# A nanobody against LscR: side chains at the interface

The nanobody covered a largely helical surface of LscR, where exposed hydrophobic side chains lay among polar and charged ones, bordered by loops. Every structure and binding outcome here was computed, and none was measured.

LscR sequence: MQTTGSHGMNEILDQLRKEFATPCPSLSAVRERYFSHLSNDRNLLRKINAGRIDLKVSRTGGSRQGHPFVYLHDLAKYLSAIVTNRAA

Starting nanobody: QVQLQESGGGLVQAGGSLRLSCAASGTSQRDTLWGWYRQAPGKEREFVAAILNFRLTLYADSVKGRFTISRDNAKNTVYLQMNSLKPEDTAVYYCAVHIWSENESDYKEYWGQGTQVTVSS

Co-folded model of the target and the binder:
Amino acid sequence: MQTTGSHGMNEILDQLRKEFATPCPSLSAVRERYFSHLSNDRNLLRKINAGRIDLKVSRTGGSRQGHPFVYLHDLAKYLSAIVTNRAA
Amino acid sequence: QVQLQESGGGLVQAGGSLRLSCAASGTSQRDTLWGWYRQAPGKEREFVAAILNFRLTLYADSVKGRFTISRDNAKNTVYLQMNSLKPEDTAVYYCAVHIWSENESDYKEYWGQGTQVTVSS
């Protein structure tokens, strides 16, 4: 049974809002805090694009050439899933 | 080779406190996800608490307000302070860490062998 659905995600999201000054931090800012074992953004993007990290990344202007960023809602969804799905 | 060593379990009367420790060796990663999980006899393993990146914490509803997770990066150790213990908290408590690697498809999950916590009524 999963006990951390939308309630657990909201608690994570509230904490993320206190940690980041923006609802949509850059991919670099997210990597520095939560994926610092990856040496650069390209390595992180490669793992995300390959489906190895289930994190939604958005781009400015909606273009592949735009700056990558992550909505805090999407980051909270990712973090909640990796923390709580192990119990079930 | 990552190894986790739990300690601090034991027998305590209801209302009492215990502090569990989980020390990691074989890794120097600073940004990992640490979690405590527990399994009572005849039940599935359940989530207790987690800490990500030194400050982001999440607790199961059943322990919220009674348990506190914390991390000492200098010792590469995570703690679970358990207060106001109840017989229902009786279980084997496991520490787990999720470690990311550039050479792997996803995170690697490492578990300790567990420490018994028994709360008498």

Residues are numbered sequentially along each chain, without an antibody numbering scheme. At the start, the binder's CDR2 lay against target I12, Q15, Y34 and L79, and its framework against V83 and R86. CDR1 met S36 and I82, while CDR3 reached H37, K47, R52 and R86.

## 1. D106N

With D106N in CDR3, the binder was predicted to bind about as before. The aspartate had only grazed target R52, and the neutral asparagine found no lasting partner, so the charge appeared to contribute little.

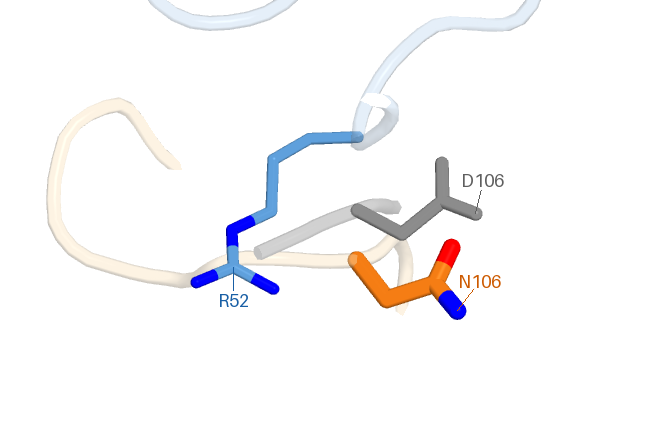
Binder edit D106N near target R52, with the old side chain gray, the new one orange and target residues blue. In every panel, a dashed line is a polar contact in that particular model; a bond that most other predictions lack is treated as absent in the text.

## 2. T57G

With T57G in CDR2, the modelled hold on LscR loosened. The threonine's backbone had hydrogen-bonded to target Q15, whereas the variant could not be placed reliably on the target. Glycine can make the same backbone bond, so its extra flexibility may have unsettled the segment. T57 stayed.

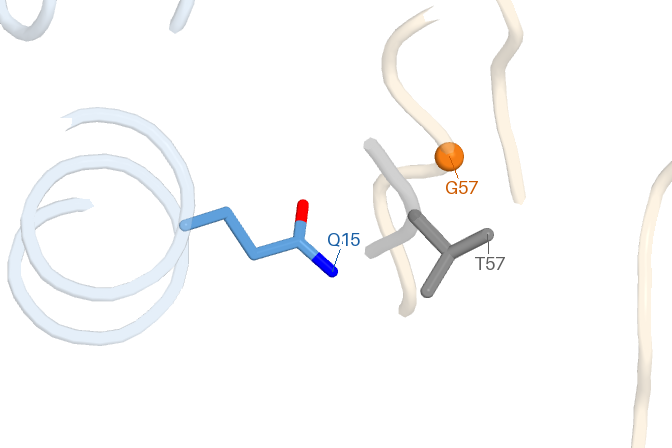
Binder edit T57G beside target Q15.

## 3. L33I and E102D

When L33I in CDR1 and E102D in CDR3 were introduced, predicted binding improved, and the variant became the running best. Binder L33 had rested on target I82 and V83, while isoleucine kept only I82. Neither acid at 102 made a persistent contact. Elsewhere, binder H98 gained packing against I82, and W100 a hydrogen bond to H37. Neighbouring side chains may have settled better, but neither edit could be credited alone.

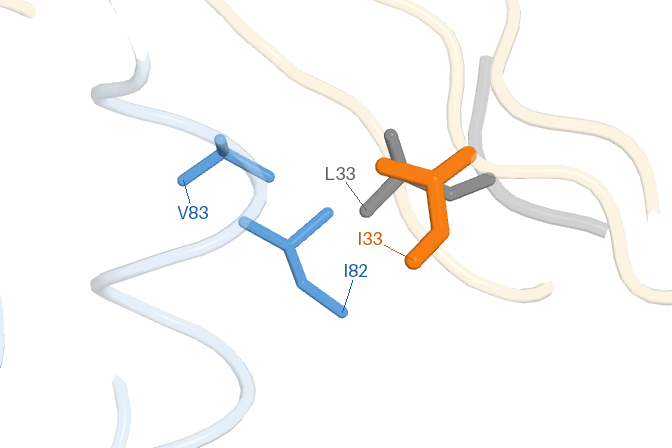
Binder edit L33I beside target I82 and V83.

## 4. D106R and Y107W

Once D106R and Y107W were made in CDR3, the binder was expected to bind much as before. D106 now had a salt bridge to target R52, which the like-charged arginine gave up. Tryptophan at 107 kept the tyrosine's contact with I82, reached H37 and hydrogen-bonded to Y78, while binder W100 lost its bond to H37. Gains and losses may have cancelled, or mattered little. Neither edit was kept.

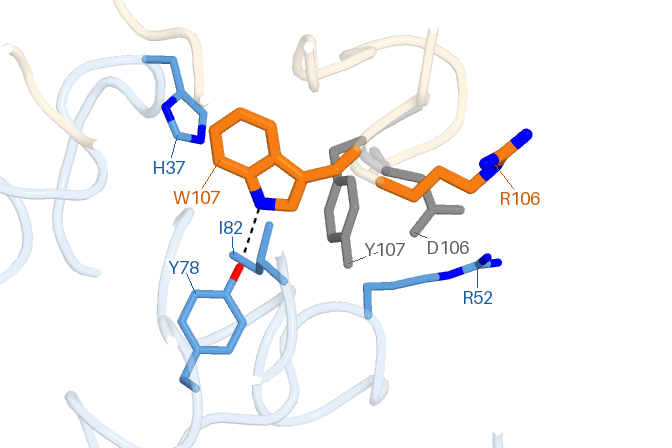
Binder edits Y107W and D106R among target H37, R52, Y78 and I82.

## 5. R55H

Per the model, R55H in CDR2 probably left recognition of LscR intact. The arginine had only brushed target Q15, while histidine hydrogen-bonded to E19. An exposed hydrogen bond competes with water, which may explain the lack of benefit. R55 remained.

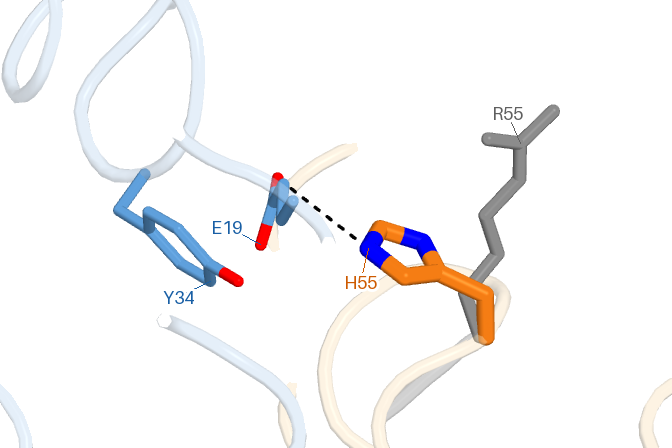
Binder edit R55H near target E19 and Y34.

## 6. I33F

Carrying I33F, the binder was predicted to engage LscR about as readily as before. Isoleucine had touched target I82, and the larger ring also reached L79. This hydrophobic spot apparently had room for more bulk without rewarding it, and I33 was retained.

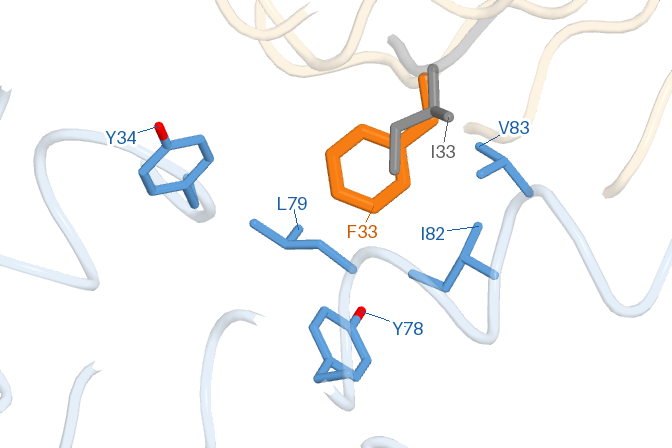
Binder edit I33F among target Y34, Y78, L79, I82 and V83.

## 7. I33L and L56R

With I33L and L56R, the computed hold loosened, and both were discarded. Binder I33 had contacted target I82, and L56 in CDR2 had nestled against Q15, L16 and Y34; the variant had no dependable binding arrangement. A charge in that largely nonpolar site was a plausible cause, but the return to leucine at 33 could also have contributed.

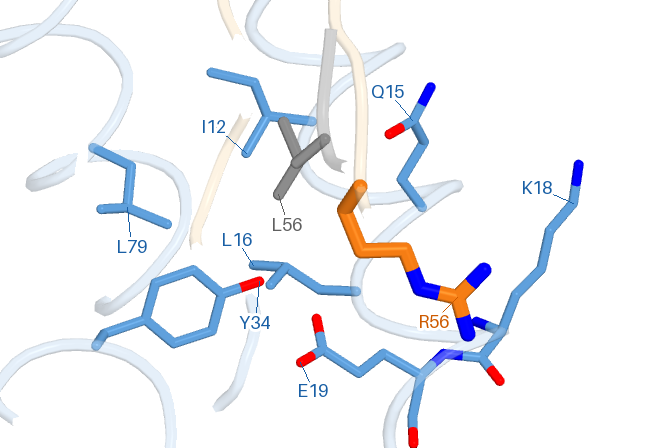
Binder edit L56R among target I12, Q15, L16, K18, E19, Y34 and L79.

## 8. S105A

When S105A entered CDR3, predicted binding was essentially unchanged. Serine had lain at the fringe of target K47 and R52, and alanine rested against R52. The hydroxyl seemed dispensable, but removing it brought no advantage, so S105 stayed.

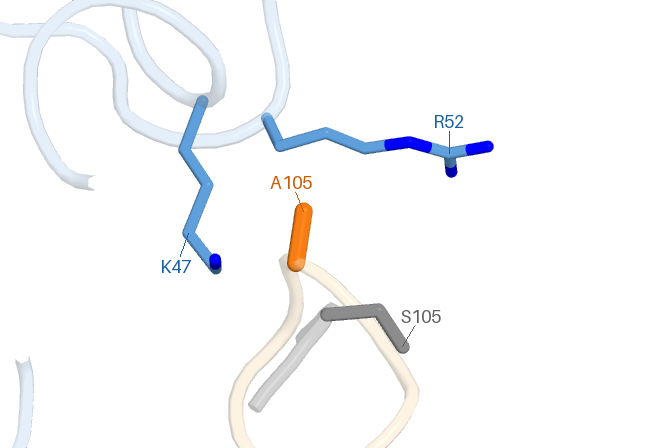
Binder edit S105A near target K47 and R52.

## 9. H98F

Once H98F was made in CDR3, the binder was predicted to bind more tightly, and the edit was carried forward. Histidine had leaned on target I82, whereas phenylalanine lay against R86, whose long, flat-ended side chain suits an aromatic neighbour. Binder L52 lost contact with V83, but framework E44 met A88, and R45 hydrogen-bonded to the backbone of R86 and A88. The gain may have come from better seating of the target's C-terminal end.

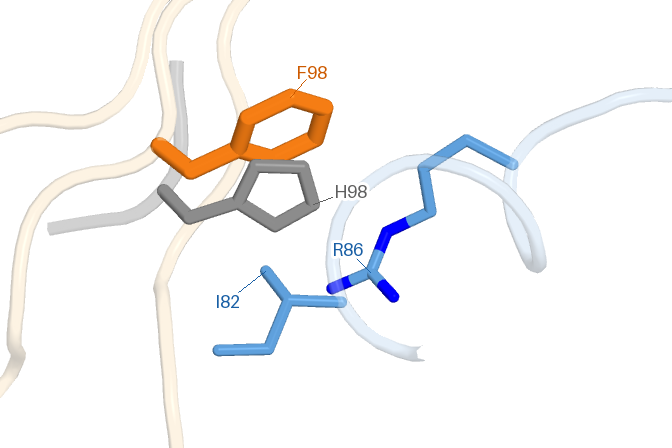
Binder edit H98F beside target I82 and R86.

## 10. L58I

Per the model, L58I in CDR2 probably enhanced recognition, and it joined the running best. Leucine had contacted target G8, E11 and I12. Isoleucine, which branches closer to the backbone, spanned I12 and V83, a more uniformly hydrophobic pairing that plausibly suited it. Binder F47 also gained contact with T84, L56 with L79, and T57 a further hydrogen bond to Q15.

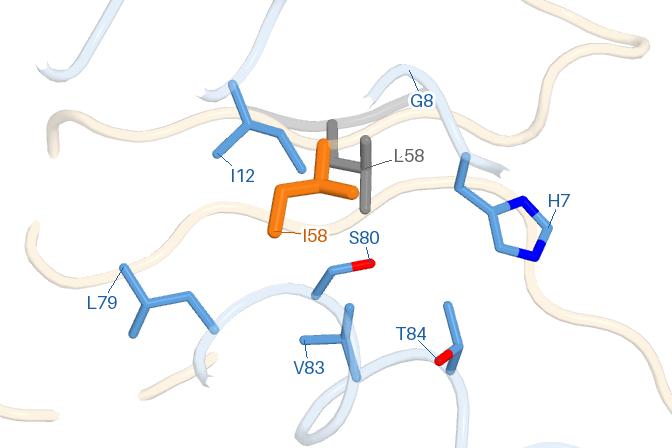
Binder edit L58I among target H7, G8, I12, L79, S80, V83 and T84.

## 11. D106W

Bearing D106W, the binder was expected to bind about as before. In this background the aspartate had paired with target R86, while tryptophan merely skimmed R52. With asparagine and arginine also tolerated, position 106 seemed peripheral, its salt bridges optional. D106 remained.

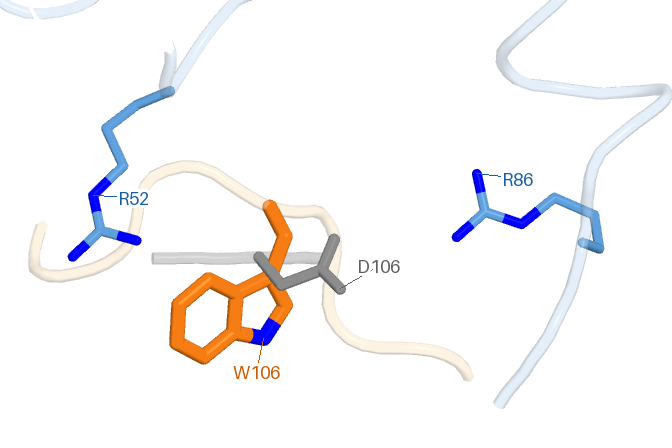
Binder edit D106W near target R52 and R86.

## 12. Y107W

With Y107W alone, the predicted hold was about the same. Tyrosine had lain against target I82 and R86; tryptophan traded R86 for H37 and a hydrogen bond to Y78. Binder W100 also reached L38 and K47. Either aromatic residue apparently served, and Y107 was kept.

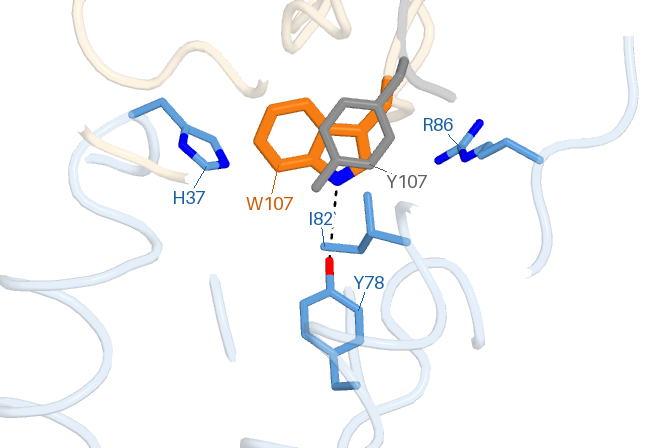
Binder edit Y107W among target H37, Y78, I82 and R86.

## 13. I58L and Y107W

When I58L and Y107W were introduced together, modelled binding weakened, and the pair was dropped. W107 repeated its previous contacts. Leucine at 58 left target V83 and turned back toward G8 and E11, while binder T57 lost a hydrogen bond to Q15. Since Y107W alone had been neutral, the loss pointed to I58L.

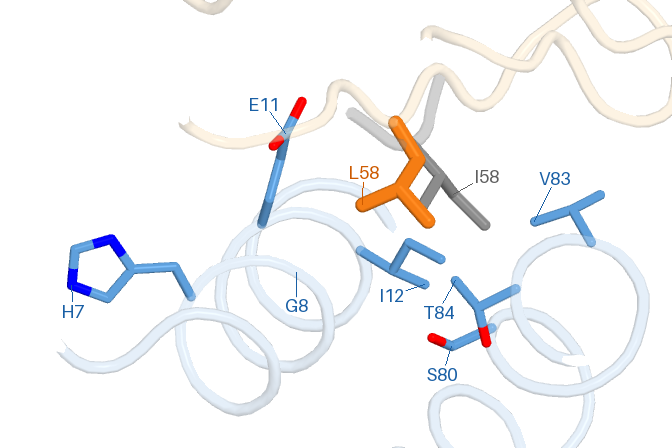
Binder edit I58L among target H7, G8, E11, I12, S80, V83 and T84.

## 14. L56V

Once L56V was made, the binder was predicted to bind more loosely. Leucine had reached target I12, Q15, Y34 and L79, but valine touched only Q15 and L16. The shorter side chain probably underfilled the site, so L56 stayed.

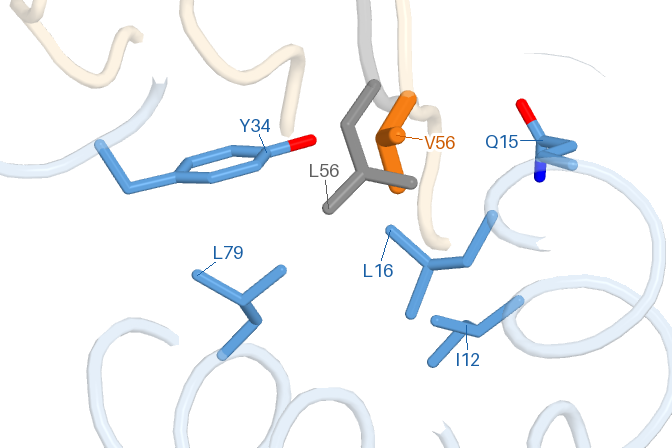
Binder edit L56V among target I12, Q15, L16, Y34 and L79.

## 15. L56F

Per the model, L56F probably impaired recognition severely, and it was not kept. The ring retained target Q15 and Y34 but lost leucine's contacts with I12 and L79. Hydrogen bonds from binder D31 to S36 and H37, and from T57 to Q15, also disappeared. Taken with valine, this suggested that the site selected for shape as well as hydrophobicity.

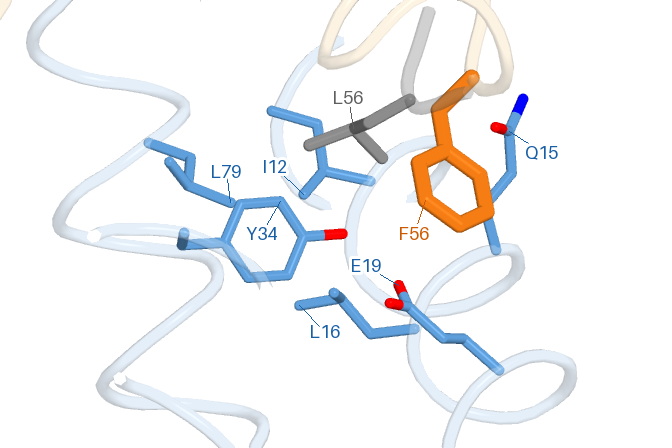
Binder edit L56F among target I12, Q15, L16, E19, Y34 and L79.

## 16. D31S

With D31S in CDR1, the binder was predicted to bind more readily, and the edit was kept. Aspartate had hydrogen-bonded to target S36 and the backbone of S36 and H37, whereas serine only grazed H37. Binder L52 gained Y34, and N53 exchanged its bond to the R33 backbone for one to E19, while L56 lost L79 and W100 lost H37. The local contacts did not explain the gain, though a small neutral residue may have let the loops resettle.

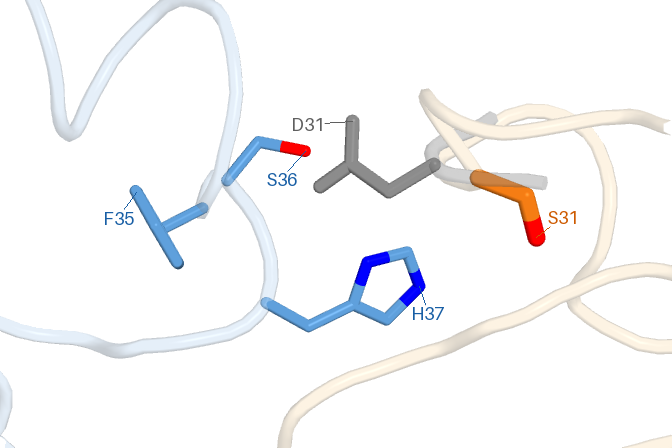
Binder edit D31S beside target F35, S36 and H37.

## What LscR wants from a binder

The overall best design carried D31S, L33I, L58I, H98F and E102D. It was predicted to bind far better than the start, with a confidently modelled interface.

Final nanobody: QVQLQESGGGLVQAGGSLRLSCAASGTSQRSTIWGWYRQAPGKEREFVAAILNFRLTIYADSVKGRFTISRDNAKNTVYLQMNSLKPEDTAVYYCAVFIWSDNESDYKEYWGQGTQVTVSS

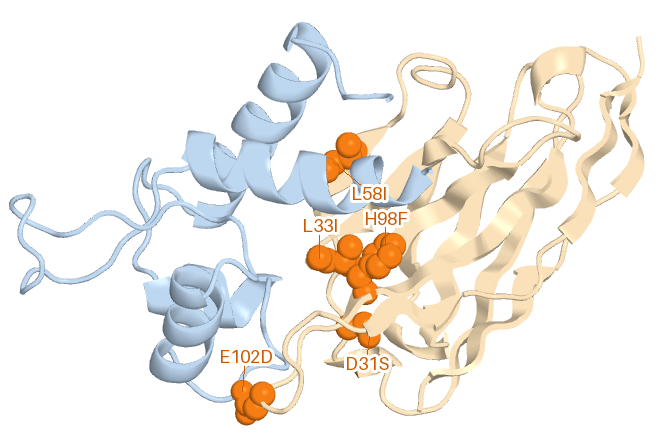
The final complex, with LscR pale blue, the binder pale orange and side chains that differ from the start as orange spheres.

The predictions favored closely fitted hydrophobic side chains over target I12, Y34, L79 and V83. Binder L56 and I58 were the preferred residues there, supported by F47, A50 and L52, with T57 hydrogen-bonding to Q15. Target R86 suited an aromatic surround of binder F98, Y37, Y107 and W111, plus a salt bridge from E109.

In the final model, binder W100 lay among target F35, L38, K47, R52 and I53, and D102 hydrogen-bonded to S39 and N43, although neither was tested alone. Serine was favored over aspartate at binder 31, while the substitutions at 55, 105 and 106 made little difference.

The predictions argued against glycine at 57, leucine at 58, and valine, phenylalanine or probably arginine at 56. They favored preserving the fit of CDR2 over adding bulk or exposed hydrogen bonds at the rim.